Side-chain changes in a minibinder against a DUF4351 domain-containing protein

The helical site on this DUF4351 domain-containing protein posed a mixed chemical problem. Leucine, isoleucine and threonine side chains formed a largely nonpolar surface, with basic and acidic residues close by. A binder had to cover that surface without cutting off charged groups from water and leaving them unpaired. All structures and binding effects described here were computed, not measured.

Target sequence: MGAFTQRWLEQGRQEGIRQGVQQGILQGRESGREEGIQLGEERGRQEGIQLGAERTQRRILAKLLVSRFGPLDTVTEQRLQQASLEQMDRWTDQALTAQRLDEVFRLQ

Starting minibinder sequence: PSEEERLEAILAEMIIEEFLEAIVEAVEKGDRRAALRLFDALVPFVLKMELLAEERARRRRRAGSGDDPDDERRRRRRR

The predicted pose of the binder on its target:
């Protein structure tokens, strides 16, 4: 279990709960306009909690690979785009020790 | 984007590049522990910067819609 990733995700989840309570209070004021704004903010929050963290780790892993091995080809970028959190954690560990790009993606 | 926001983005990019350089240097020295610690510190920093940039962009879009020409036209007409 990745303690750092779990702590950051837990922080984001707690913030989402608080925003949900605020949304309920605001419903007693104005209906259509504020509901649309709150729904858009809630969607962005959920994306930030889960999709944002995965996207950020993926982006930084890609930057690390470019810094070490040069520009990535399309196949490698697609592989990163489709990676699970477990694959990204594994590939991050391998990118921190590998001497060649192909070693990063080997099954270990 | 304001001048302060542009300066913040430049500083954030410089910090990201310094982290990446330090990570690569640690890897080349075989110091995996330092490389991993730097990587784990970089991810939440970049996430915060991305979320802040997205929120500011959304505010600029709302502000553009909220500043209606009607208010500006009324002020220009003057009585």
């Amino acid at each position: 279990m990745g303690a750092f990733t779990q702590r950051w995700l837990e922080q984001g989840r707690q913030e989402g709960i608080r925003q949900g309570v605020q949304q309920g209070i605001l419903q007693g004021r104005e209906s259509g306009r504020e509901e649309g704004i709150q729904l858009g903010e809630e969607r962005g929050r959920q994306e930030g909690i889960q999709l944002g963290a995965e996207r950020t780790q993926r982006r930084i892993l890609a930057k690390l690979l470019v810094s070490r091995f040069g520009p990535l080809d399309t196949v490698t970028e697609q592989r990163l785009q489709q990676a699970s959190l477990e694959q990204m954690d594994r590939w991050t560990d391998q990118a921190l020790t590998a001497q060649r790009l192909d070693e990063v993606f080997r099954l270990q | 984007p304001s001048e302060e926001e542009r300066l913040e983005a430049i500083l954030a990019e410089m910090i990201i590049e310094e982290f990446l350089e330090a990570i690569v240097e640690a890897v080349e020295k075989g110091d995996r522990r330092a490389a991993l610690r730097l990587f784990d510190a970089l991810v939440p920093f970049v996430l915060k910067m991305e979320l802040l940039a997205e929120e500011r962009a959304r505010r600029r879009r709302r502000a553009g819609s909220g500043d209606d020409p009607d208010d500006e036209r009324r002020r220009r007409r003057r009585r």

The 79-residue binder met the target with two helices. From the first, Leu20, Ile23, Val24 and Val27 covered a patch formed by target Lys63, Leu64, Arg68 and Leu96. Along the second, a nonpolar strip from Leu36 to Leu47 ran from target Leu96 across Ile60 to Gly52. Salt bridges flanked this strip, joining binder Arg32 to target Asp93 and binder Glu50 to target Arg59. Each variant was made from, and compared with, the working design, meaning the best one up to that point.

Variant 1. R32Y, in the second helix, gave a poorer predicted binder. The arginine had paired with target Asp93 and rested against Thr97, whereas the tyrosine lay against target Leu96 and Thr97 in a shifted pose. The added packing, including a contact between binder Ile16 and target Lys63, apparently did not make up for leaving Asp93 without a charged partner. The change was dropped.

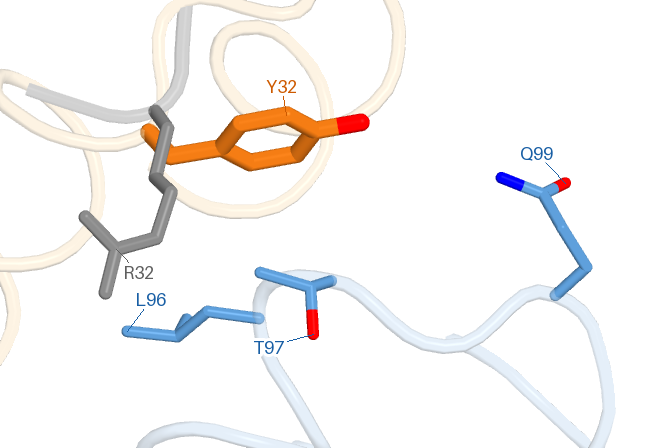
R32Y is shown near target Leu96, Thr97 and Gln99, with the old side chain in gray, the new one in orange and target residues in blue. Each close-up shows one of several predicted models, with close polar atoms joined by dashes; the text goes by what most predictions agree on, which may be fewer bonds.

Variant 2. With F39L and E50Y together in the second helix, predicted binding was much weaker. Binder Phe39 had contacted target Gln57, Ile60, Leu64 and Thr92, while binder Glu50 had hydrogen-bonded to target Thr56 and paired with Arg59. The variant could not be placed reliably on the target, so its contacts were unknown, and this comparison could not separate the two changes. Neither was kept.

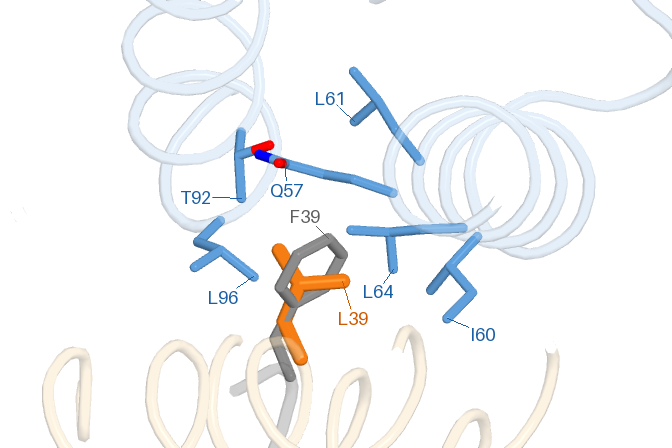
F39L is shown among target Gln57, Ile60, Leu61, Leu64, Thr92 and Leu96.

Variant 3. E50N decreased predicted affinity. The shorter, neutral asparagine preserved the hydrogen bond to target Thr56 but lost the salt bridge to Arg59. Elsewhere, binder Glu17 gained a bridge to target Lys63, and binder Phe39 lost contact with target Gln57. Hydrogen bonding alone seemed an incomplete substitute for the charge at position 50, and glutamate was retained.

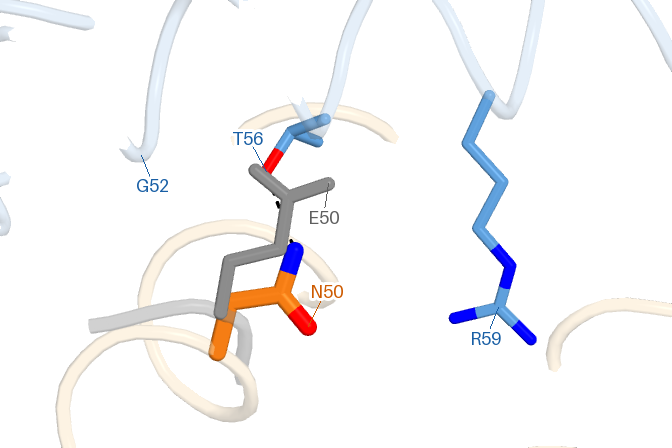
E50N is shown beside target Gly52, Thr56 and Arg59.

Variant 4. E50Y on its own made the modelled interaction much weaker. No dependable pose emerged, but a bulky, neutral ring could not have reproduced the salt bridge to target Arg59 and may have fitted poorly beside Thr56. This change was enough for a loss like that in variant 2, leaving the effect of F39L unresolved. The starting sequence remained the working design.

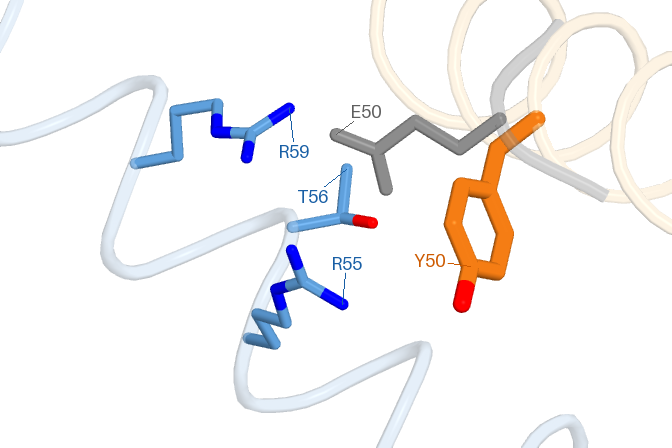
E50Y is shown with target Arg55, Thr56 and Arg59.

Variant 5. L36R, in the second helix, produced a better predicted binder. Leucine had touched only target Leu96. Arginine kept that contact, added packing against target Thr92 and formed salt bridges with Asp89 and Asp93. Its hydrocarbon stem and positive tip probably suited this boundary between nonpolar and acidic surface. Although the pose moved and binder Val27 lost contact with target Arg68, L36R was carried forward.

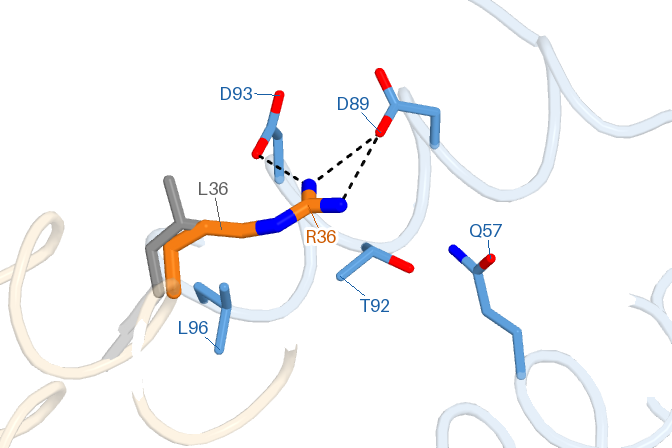
L36R is shown with target Asp89, Thr92, Asp93 and Leu96.

Variant 6. Combining R36A with L42M sharply decreased predicted affinity. Binder Ala36 lost both salt bridges and only grazed target Leu96, while binder Met42 contacted target Ile60 as leucine had. In the altered pose, binder Ala35 and Phe39 also parted from target Leu96 and Leu61, respectively. Removing the arginine was the likelier cause, though the changes were not tested separately. Both were discarded.

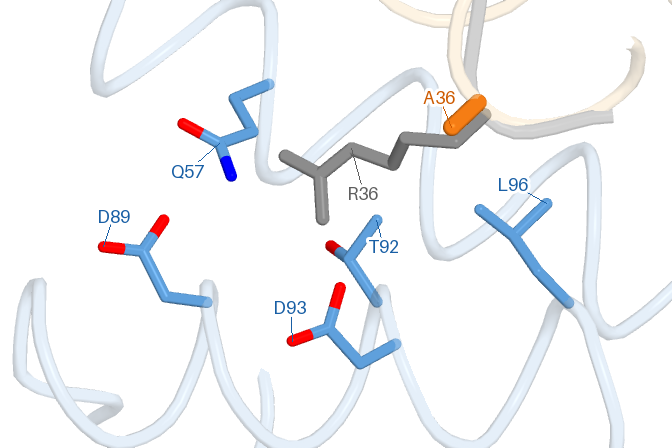
R36A is shown with target Asp89, Thr92, Asp93 and Leu96.

Variant 7. Predicted binding was stronger after L42A, in the second helix. Leucine had rested against target Ile60, which alanine scarcely reached. As the binder moved, its Val27 regained target Arg68, its Val43 switched from target Ile60 to Thr56, and its Leu47 lost target Thr56. These exchanges did not clearly explain the gain, although a smaller side chain may have let the helices settle more favorably. L42A joined L36R in the working design.

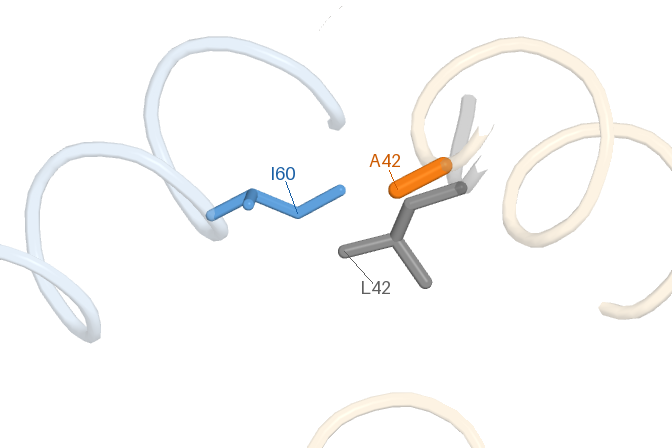
L42A is shown next to target Ile60.

Variant 8. L47F left predicted affinity about the same. Leucine had lain against target Gly52 and Ala53, and the larger ring also reached Ile49 and Thr56, with some movement of the pose. This end of the second helix's nonpolar strip appeared to have room for an aromatic group without benefiting from it. Leucine was kept.

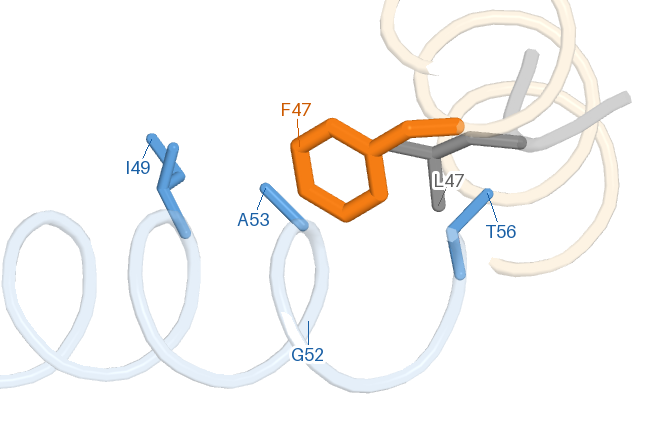
L47F is shown with target Ile49, Gly52, Ala53 and Thr56.

Variant 9. E13R and M14F, both in the first helix, weakened the modelled interaction. In the working design, binder Glu13 had formed a salt bridge with target Lys63, whereas arginine found no lasting partner. Position 14 made no steady contact with either side chain. The pose shifted, separating binder Val27 from target Arg68. Reversing a charge near a lysine was a plausible cause, but an effect of M14F could not be excluded. The pair was dropped.

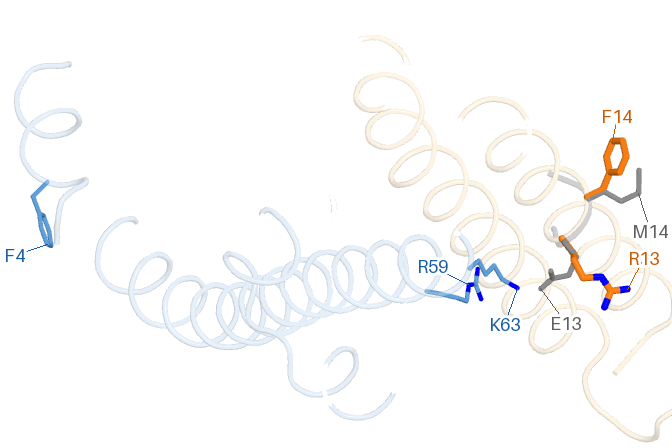
E13R and M14F are shown with target Phe4, Arg59 and Lys63.

Variant 10. R32P and V46A, both in the second helix, increased predicted affinity. Binder Arg32 by then contacted only target Thr97, as did proline, so the replacement cost no salt bridge, unlike that in variant 1. Binder Ala46 kept valine's contact with target Ile60 but not with Thr56. In the new pose, binder Glu17 paired with target Lys63 as binder Ile16 left it, binder Val43 returned from target Thr56 to Ile60, and binder Leu47 regained target Thr56. Proline is often tolerated near the start of a helix, and alanine may have eased repacking, but neither could be credited alone. Both were carried forward.

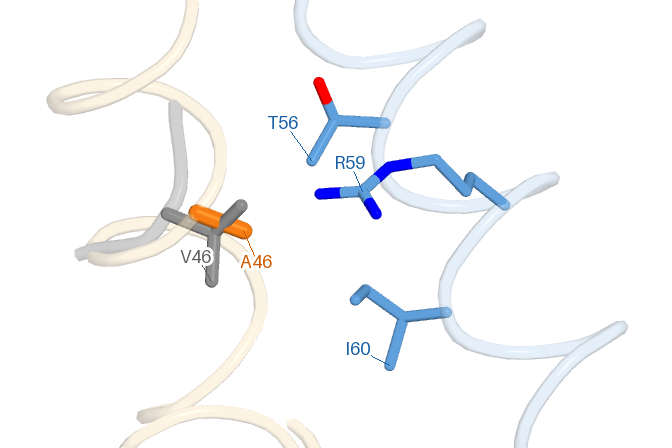
V46A is shown beside target Thr56, Arg59 and Ile60.

Variant 11. A35E yielded a far poorer predicted binder. The small alanine on the second helix had sat against target Leu96, and with glutamate no reliable arrangement of the complex was found. A longer, charged side chain was probably hard to accommodate against that nonpolar neighbor, so alanine stayed.

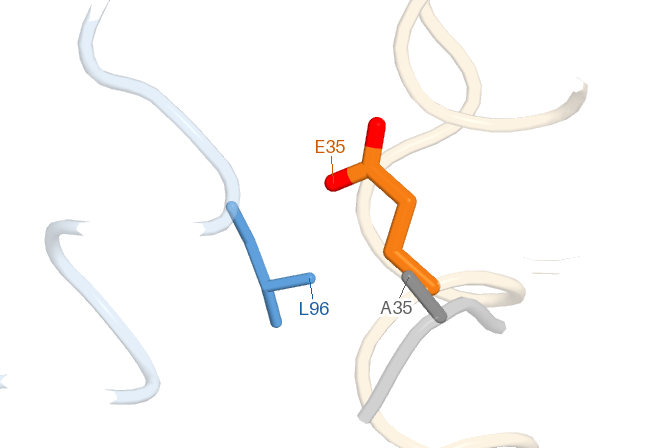
A35E is shown next to target Leu96.

Variant 12. After I23T, in the first helix, predicted binding was essentially unchanged. Isoleucine in the working design only brushed target Leu64 and Leu96, and threonine did the same. Such marginal contact may explain why a smaller, more polar residue was tolerated. The change was not adopted.

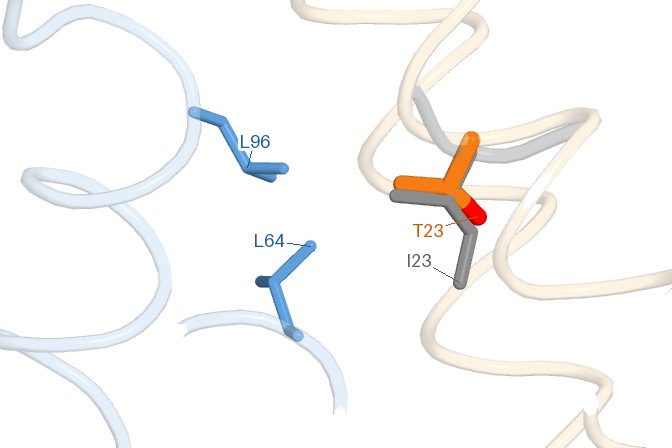
I23T is shown with target Leu64 and Leu96.

Variant 13. L7R with E17D, both in the first helix, made little difference to the modelled interaction. Binder position 7 had no persistent target contact before or after. Binder Asp17 preserved the salt bridge to target Lys63, which binder Ile16 now also touched. Either acidic side chain therefore seemed able to reach the lysine, and the working design stood.

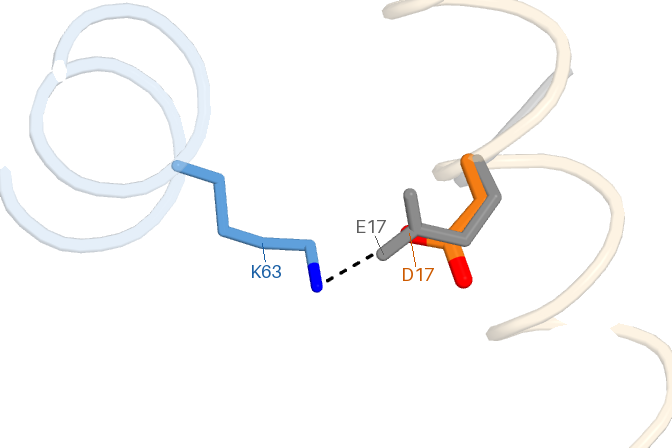
E17D is shown beside target Lys63.

Variant 14. Predicted affinity decreased with V27L, in the first helix. Leucine contacted target Arg68 and Leu96 just as valine had, but the pose moved. Binder Ile16 gained target Lys63, while binder Pro32 and Ala35 lost target Thr97 and Leu96, respectively. The extra bulk may have pushed the start of the second helix away from the target. Valine was retained.

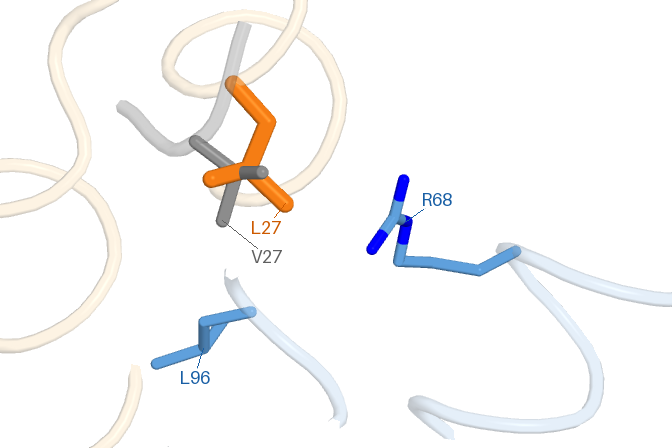
V27L is shown with target Arg68 and Leu96.

Variant 15. R36L, which restored the starting residue, made predicted binding much weaker. The pose shifted, and leucine kept only the contact with target Leu96, giving up Thr92 and the salt bridges to Asp89 and Asp93. This single change supported the inference from variants 5 and 6 that the arginine's reach and charge mattered. It was rejected.

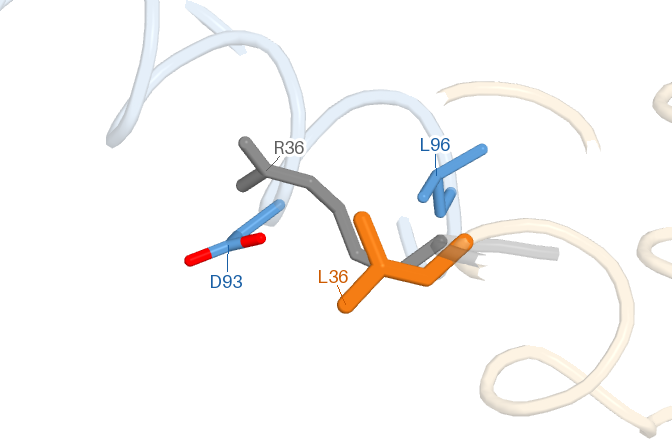
R36L is shown near target Asp93 and Leu96.

Variant 16. V24L in the first helix and E50L in the second together gave a poorer predicted binder. Binder Leu24 packed against target Ser67 and Arg68, which valine had only skimmed. Binder Leu50, however, lost the salt bridge to target Arg59 and the hydrogen bond to Thr56. With the pose displaced, binder Val43 and Ala46 left target Ile60, and binder Leu47 left target Thr56. Binder Ile16 gained target Ile60 and Lys63, and binder Arg36 hydrogen-bonded to the backbone of target Asp89. The outcome agreed with the other replacements of Glu50, although the part played by V24L was unknown. Neither change was kept.

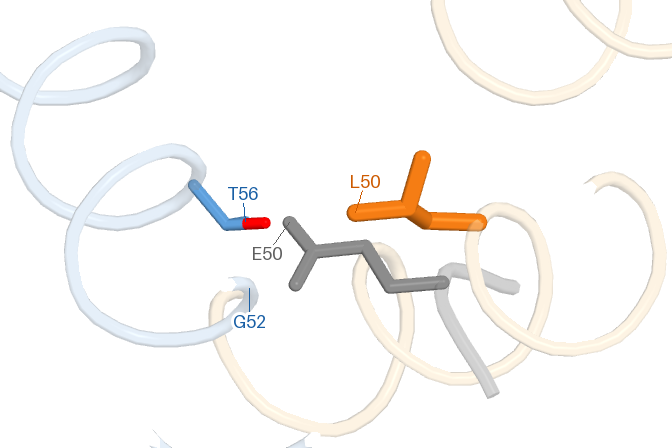
E50L is shown beside target Gly52 and Thr56.

The best design overall was variant 10, which carried R32P, L36R, L42A and V46A. It was a far better predicted binder than the starting design, and its interface was modelled with confidence.

Final sequence: PSEEERLEAILAEMIIEEFLEAIVEAVEKGDPRAARRLFDAAVPFALKMELLAEERARRRRRAGSGDDPDDERRRRRRR

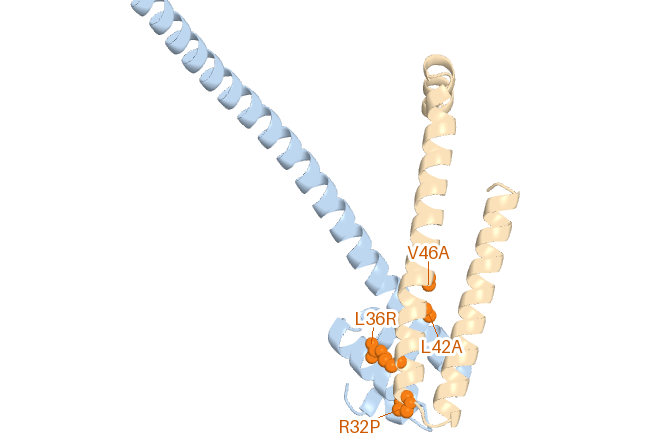
The whole final complex is shown with the target in pale blue, the binder in pale orange and the side chains that differ from the start as orange spheres.

Against this target, the predictions favored a nonpolar center with complementary charges at its ends. Binder Phe39 lay against target Gln57, Ile60, Leu61, Leu64 and Thr92, and binder Leu20, Val27, Val43 and Leu47 extended the packing, although the case for Leu20, Phe39 and Val43 rested on contacts alone. The clearest preferences were for arginine at binder position 36, facing target Asp89 and Asp93, and glutamate at position 50, facing target Thr56 and Arg59. Acidic residues at binder positions 13, 17 and 54 supplied further partners for the target's Arg55, Arg59 and Lys63.

Around the center, the predictions favored compact binder side chains: valine at 27, alanine at 35 and 42, and, as a jointly tested pair, proline at 32 with alanine at 46. Threonine at 23 and phenylalanine at 47 were tolerated without benefit. The changes to avoid for predicted affinity were removing the charge at 36 or 50, placing glutamate at 35 against target Leu96, enlarging the side chain at 27 and, less certainly, reversing the charge at 13.